Mutating a helical minibinder against an Isosphaera pallida phosphopantetheine-binding protein

The site on this phosphopantetheine-binding protein from Isosphaera pallida posed a mixed chemical problem. Its leucines, valines and methionine offered nonpolar surface to bury, but they lay among aspartates, glutamates and glutamines, which are costly to strip of water unless given a partner. All structures and binding effects described here were computed, and none was measured.

Target sequence: MTMRTTPPISGSAVADDLLSQVADEVRRAAKLPADRIMQPSSRLVEDLGIDSLDLVGVMLQVQDRFGVEIDDDDVVKLTTLEALTTYVAQRLPQV

Starting binder, 87 residues: QRKKLSEEERRRFRREIRKKMEELAKRLRKRKRYKYLNEGYVRKYVNILVKLEAERDKSFKNIDEEEEKELVKEFSKELLRRLKEAQ

The two are predicted to dock like this:
Amino acid sequence: MTMRTTPPISGSAVADDLLSQVADEVRRAAKLPADRIMQPSSRLVEDLGIDSLDLVGVMLQVQDRFGVEIDDDDVVKLTTLEALTTYVAQRLPQV
Amino acid sequence: QRKKLSEEERRRFRREIRKKMEELAKRLRKRKRYKYLNEGYVRKYVNILVKLEAERDKSFKNIDEEEEKELVKEFSKELLRRLKEAQ
């Protein structure tokens, strides 16, 4: 029997990679067009045009995709892509 | 300051939430991302919807906590029912 240990995972570019993954999920969940500019400072409602019903879906899909709990009271504060990404980063398992 | 809604305010708020809940049910079915939902997950969905609607219309921001819980409970059961009927 041959046992192989996985080498320690050196970090990917955590901030940029996570932002990209969150942006992908937001685009998918809200059905944003491929040509919609998404920047860290982009406001989900005002800049990206996500309506309130799709915003609920976005938050739940992000919660499910990354295995994090999004507090219902915090949803109204998560107004930009970077705010949402930072929130997710803070709740991921210790890095 | 928490306060109870007037009867007219309550009817208006319920009408708005019901309208959004029915549209939410349509969107969830169309996307098929929530094929298997339990009442707890659906309740979280409805609770977020109620909080966003209360933020949008300031007259509802300080809705009584018990009234809010009853609305969430009622509409969570209705949403779950509509999702199951689509199957």

The binder met the target mainly through two helices. The first placed Lys20, Glu23 and Arg27 around target Leu53. The second, carrying binder residues 41 to 55, crossed target Val56, Leu60 and Val75, while its Lys44 and Lys51 paired with acidic side chains. Each step was compared with the parent sequence, meaning the best design up to that point.

Step 1 made Ile48Phe, and the binder bearing it was predicted to outperform the parent sequence. In the middle of the second helix, Ile48 had rested against target Val56, Leu60, Asp72 and Val75. The phenyl ring kept the valines and the leucine, left Asp72, and reached Met59 and Ile70. A longer side chain probably filled this nonpolar patch more completely. Although binder Arg33 lost its hydrogen bond to target Gln61, Phe48 was carried forward.

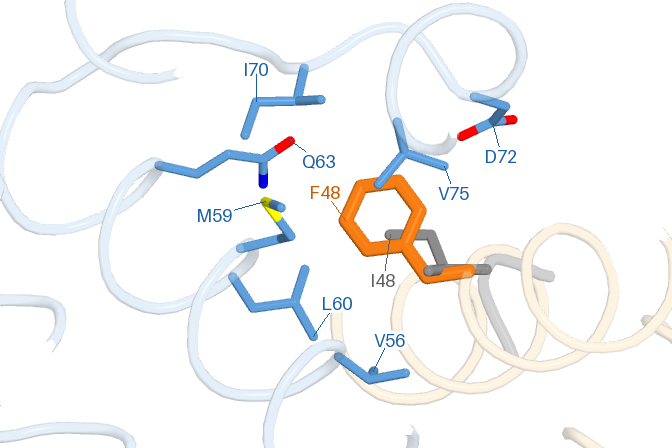
Ile48Phe beside target Val56, Met59, Leu60, Ile70 and Val75, with the old side chain gray, the new one orange and the target's residues blue. The close-ups each come from a single predicted structure, whose polar contacts are dashed; a bond that most other predictions lack is treated as absent in the text.

Step 2 made Lys44Asn/Phe48His/Glu53His/Glu55Ile, all on the second helix, and predicted affinity slipped. The binder shifted, and none of the new residues held a steady contact. Gone were the packing of Phe48, the contact of Glu55 with target Val76, and the links from Lys44 to target Glu69, Asp72 and the Ile70 backbone. Asparagine is short and uncharged, and histidine is polar for a hydrophobic patch, so both were plausible causes, though neither was tested alone. The parent stayed.

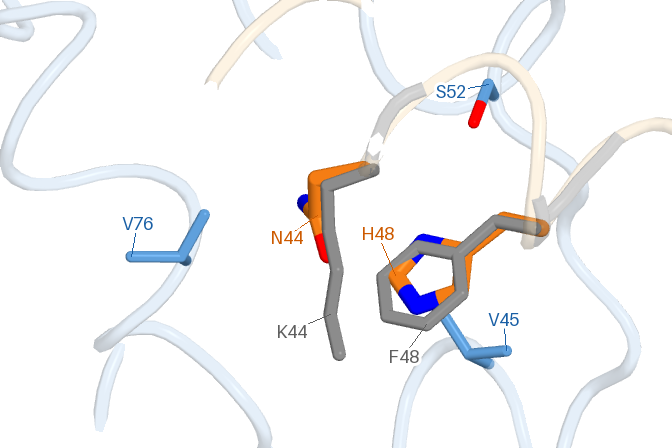
Phe48His and Lys44Asn, with the old binder laid onto the new pose and target Val45, Ser52 and Val76 drawn.

Step 3 was Leu49Ala, with a computed effect unfavorable for binding. Leu49, on the second helix, had packed against target Leu53, whereas alanine only grazed Val56. The hydrogen bond from binder Lys20 to target Ser52 also disappeared. A methyl group seemed too small to cover the target's leucine, and Leu49 was kept.

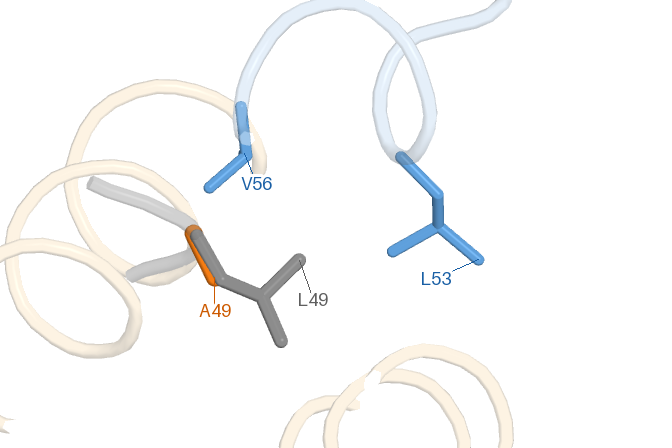
Leu49Ala with target Leu53 and Val56.

Step 4 introduced Arg27Val/Phe48Leu, and the modelled hold on the target loosened. From the first helix, Arg27 had formed salt bridges with target Asp51 and Asp54 and lain against Leu53; valine merely brushed Leu60. Leu48 retained only target Val75 from the patch that phenylalanine had covered. Lost charge pairing and lost nonpolar contact could each have explained the decline, and neither mutation was adopted.

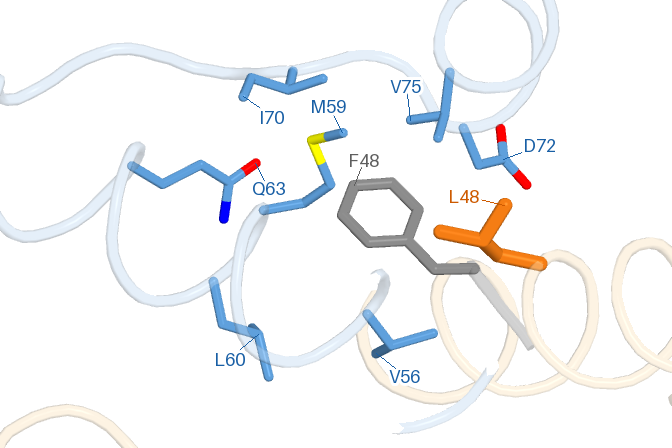
Phe48Leu with target Val56, Met59, Leu60, Ile70 and Val75.

Step 5 made Lys51Phe, and this binder was predicted to underperform the parent sequence. Lys51 sat on the second helix opposite target Asp72 and Asp73, forming a salt bridge with the latter. The ring touched both aspartates and target Val76 but offered no charge in return. Covering carboxylates with hydrocarbon probably cost more than the added packing repaid, so the lysine remained.

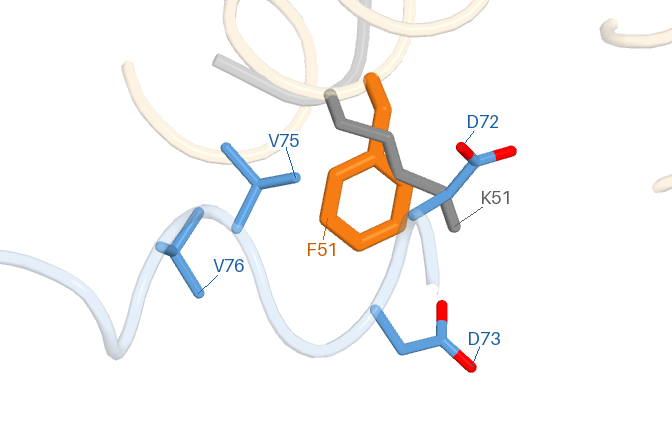
Lys51Phe with target Asp72, Asp73, Val75 and Val76.

With Tyr41Asn/Glu53Ser in step 6, predicted affinity was roughly preserved. Tyr41, early in the second helix, had hydrogen-bonded to target Asp64, and asparagine found no steady partner. Binder position 53 only skimmed target Ser52 as either glutamate or serine. Both positions appeared peripheral in this parent, which was retained.

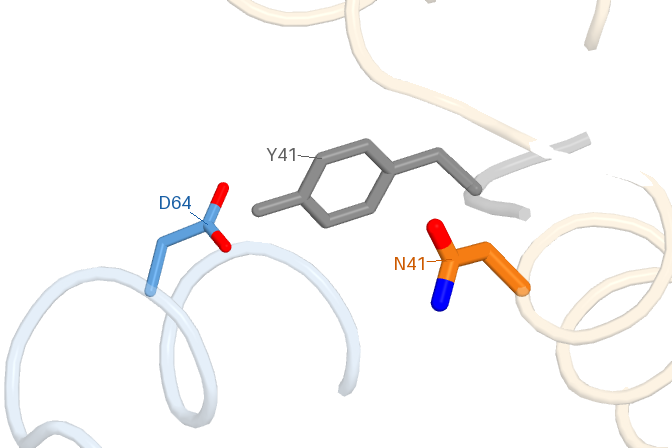
Tyr41Asn with target Asp64.

Step 7 was Asn47His, which came out about neutral for predicted binding. Both side chains lay against target Asp72 from the second helix and hydrogen-bonded to it. An imidazole can donate a hydrogen bond much as an amide does, which likely made the exchange an even one. Asn47 stayed.

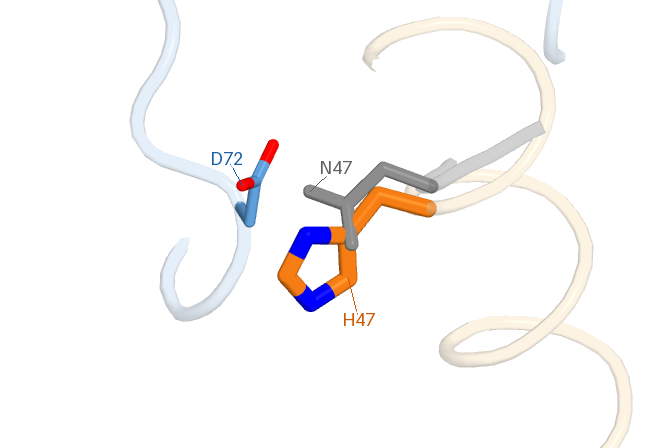
Asn47His with target Asp72.

In step 8, with Tyr41Leu present, the modelled grip on the target held about steady. Leucine could not reproduce the hydrogen bond to target Asp64 and made no other lasting contact. This single mutation supported the reading of step 6: that bond seemed to contribute little, perhaps because water could satisfy the aspartate equally well. The parent was unchanged.

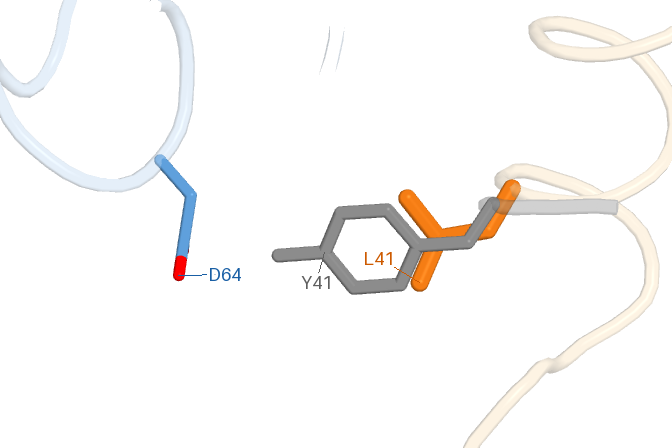
Tyr41Leu with target Asp64.

Step 9 made Gln1Ser/Phe48Met, and the resulting binder was predicted to outperform the parent sequence by a wide margin. Position 1, at the binder's terminus, had no steady target contact before or after. Met48 kept target Met59, Ile70 and Val75, gave up Val56 and Leu60, and added Asp72. Nearby, binder Lys44 and Tyr45 gained hydrogen bonds to target Gln63, although Lys44 lost its salt bridge to Asp72.

Met48 was the likelier source of the gain, but it was not tested apart from Ser1. Its unbranched, flexible chain may have combined long reach with a better fit than a rigid ring, letting the helix settle differently. Both mutations entered the parent sequence.

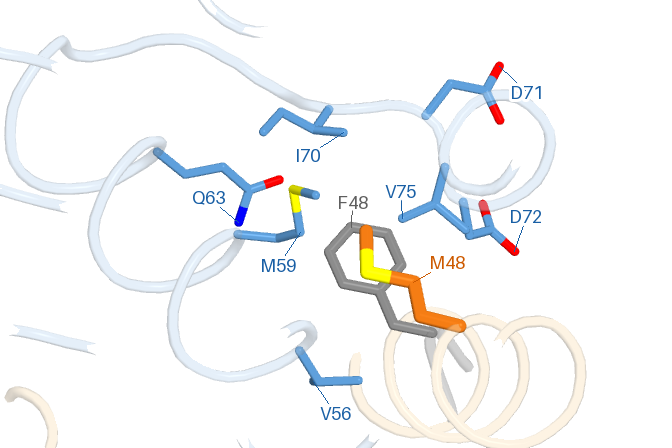
Phe48Met with target Val56, Met59, Gln63, Ile70, Asp72 and Val75.

Step 10 made Leu5Ala/Glu23Ile/Val46Met/Arg56Tyr, and predicted affinity climbed. Binder positions 5 and 46 made no steady target contact in either form. On the first helix, Ile23 packed against target Leu53 as glutamate had, now without a charge. On the second, Tyr56 lay against target Val45, whereas arginine had touched Asp51. Binder Arg31 also gained a hydrogen bond to target Gln61. Better matching of nonpolar surfaces was a reasonable explanation, but no single mutation could be credited. All four were carried forward.

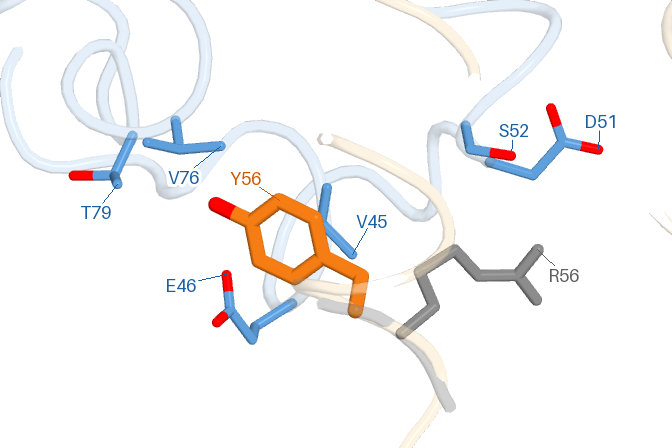
Arg56Tyr with target Val45, Glu46, Asp51, Ser52, Val76 and Thr79.

Step 11 was Tyr45Gln/Glu55Lys, and its computed effect on binding was about neutral. On the second helix, Gln45 still packed against target Leu60, and Lys55 against Val76. Losing a ring and reversing a charge were tolerated together, suggesting that these contacts relied mostly on the hydrocarbon portions of the side chains. Neither mutation was kept.

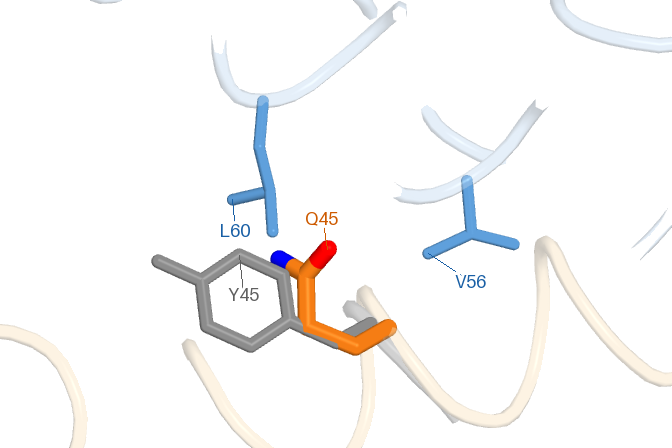
Tyr45Gln with target Val56 and Leu60.

Step 12 introduced Glu53Lys/Glu55Asp, and the predicted hold on the target loosened sharply. In this parent, binder Glu53 hydrogen-bonded to target Ser52; lysine scarcely reached it. Asp55 still touched target Val76. The first helix also changed partners: Lys20 exchanged its bond to target Ser52 for a salt bridge with Asp51, Arg27 left Leu53, and Arg31 lost Gln61. Disruption around target Ser52 may have mattered, though the shorter acid at binder position 55 could also have contributed. The parent stood.

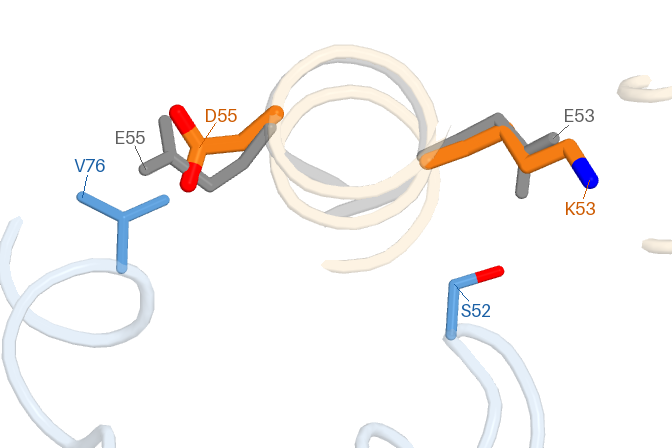
Glu53Lys and Glu55Asp with target Ser52 and Val76.

Step 13 made Arg27Thr/Tyr41Thr/Leu52Arg/Glu55Tyr, and this binder was predicted to fall far below the parent sequence. It could not be placed reliably on the target, so only the old contacts offered clues. Arg27 had paired with target Asp54, and Leu52, on the second helix, had packed against target Ser52, Leu55 and Val75. Tyr41 had hardly touched target Glu69, and Glu55 had rested on Val76. Losing the salt bridge and putting a charge against nonpolar residues were both suspects. All four mutations were discarded.

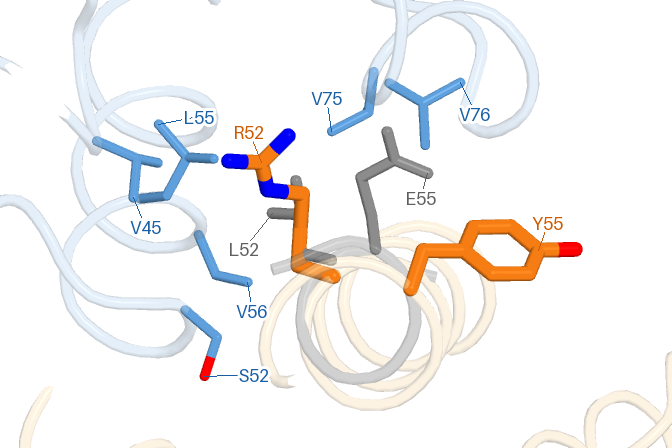
Leu52Arg and Glu55Tyr with target Ser52, Leu55, Val75 and Val76.

With Leu24Lys/Tyr41Phe/Leu52Phe/Tyr56Pro in step 14, predicted affinity dropped steeply. Again no dependable binding arrangement emerged. Lysine put a charge where Leu24, on the first helix, had covered target Leu53. Proline removed the ring that had met target Val45 and may have distorted the second helix. The phenylalanines were chemically milder changes, but their effects could not be separated from the rest. The parent was retained.

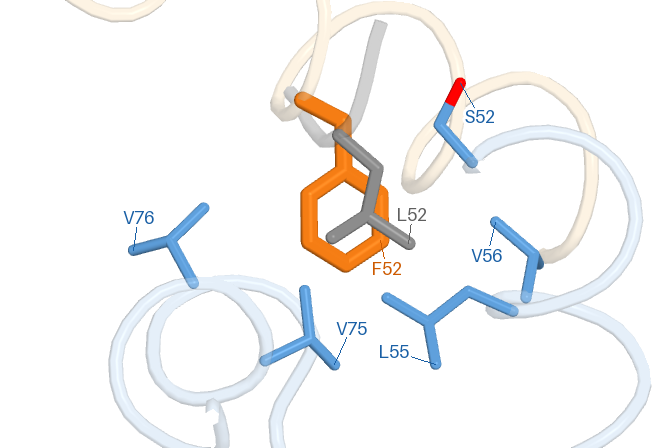
Leu52Phe with target Ser52, Leu55, Val56, Val75 and Val76.

Step 15 applied Leu49Ala to the current parent, and the computed effect was strongly unfavorable for binding. Leu49 now spanned target Ser52, Leu53 and Val56, while alanine again only grazed Val56. Binder Arg27 also came off target Leu53, Met48 off Met59, and Arg31 off Gln61. The penalty exceeded that of step 3, perhaps because the leucine had become more central to the packing. It stayed in place.

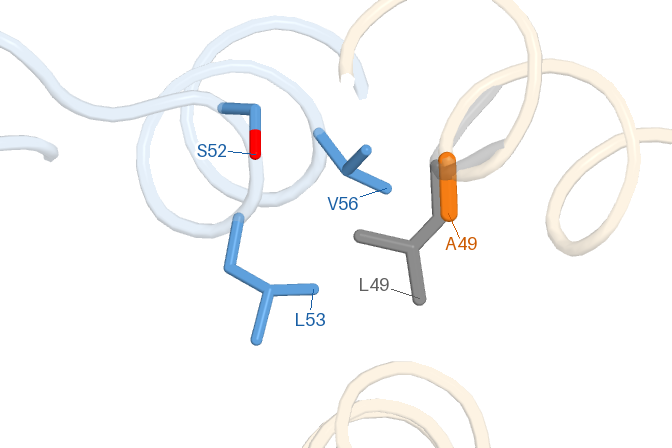
Leu49Ala with target Ser52, Leu53 and Val56.

Step 16 introduced Leu49Met/Leu52Tyr/Glu55Gln/Tyr56Thr, and the modelled hold on the target stayed about the same. The binder shifted its position. Met49 kept only target Leu53, while Tyr52 preserved the leucine's contacts and added Val76. Gln55 stayed on target Val76 and hydrogen-bonded to Asp73, but Thr56 left Val45, and binder Lys44 lost target Gln63 and Glu69. Gains and losses apparently balanced, so the parent was kept. The tolerance of Tyr52 suggested that ring size alone did not explain step 14.

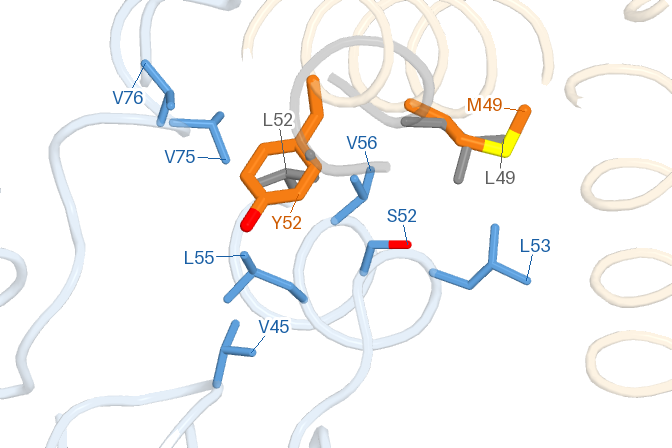
Leu52Tyr and Leu49Met with target Ser52, Leu53, Leu55, Val56, Val75 and Val76.

The best design overall was the one from step 10, which differed from the start by Gln1Ser/Leu5Ala/Glu23Ile/Val46Met/Ile48Met/Arg56Tyr. It was predicted to bind far better than the starting binder, with a confidently modelled interface.

Final sequence: SRKKASEEERRRFRREIRKKMEILAKRLRKRKRYKYLNEGYVRKYMNMLVKLEAEYDKSFKNIDEEEEKELVKEFSKELLRRLKEAQ

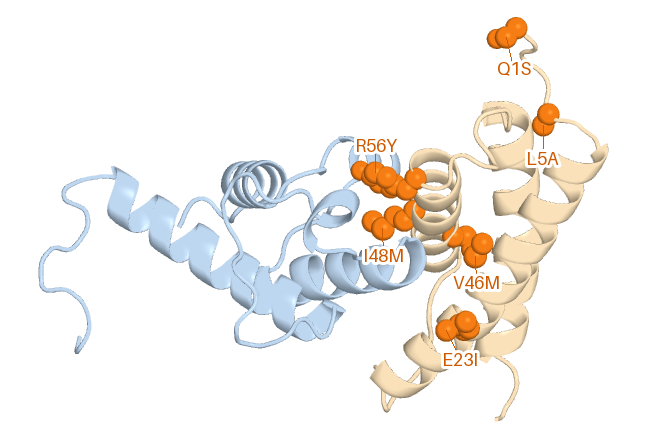
The whole final complex, with the target pale blue, the binder pale orange and the side chains that differ from the start as orange spheres.

For this target, the predictions favored a nonpolar center with matched polar edges. Binder position 48 did best with a long hydrophobic side chain reaching target Met59, Ile70 and Val75: phenylalanine beat isoleucine, and the best designs carried methionine. Position 49 needed enough nonpolar bulk to cover target Leu53, a residue also covered by binder Ile23 and Leu24. Leucine at 52 suited target Leu55 and Val75, with tyrosine tolerated in combination, and Tyr56 extended the interface to target Val45.

At the edges, the predictions favored binder Lys51 opposite target Asp73 and, on evidence from combined mutations only, Arg27 by Asp54, Lys44 by Glu69 and Gln63, and Glu53 by Ser52. Binder position 47 accepted either hydrogen-bond donor tried against target Asp72, while 41 and 45 appeared permissive. The clearest changes to avoid were alanine at 49 and phenylalanine at 51. Histidine or leucine at 48, charge at 24 or 52, aspartate at 55 and proline at 56 appeared only in multiple mutants with weaker predicted binding, and so warranted caution.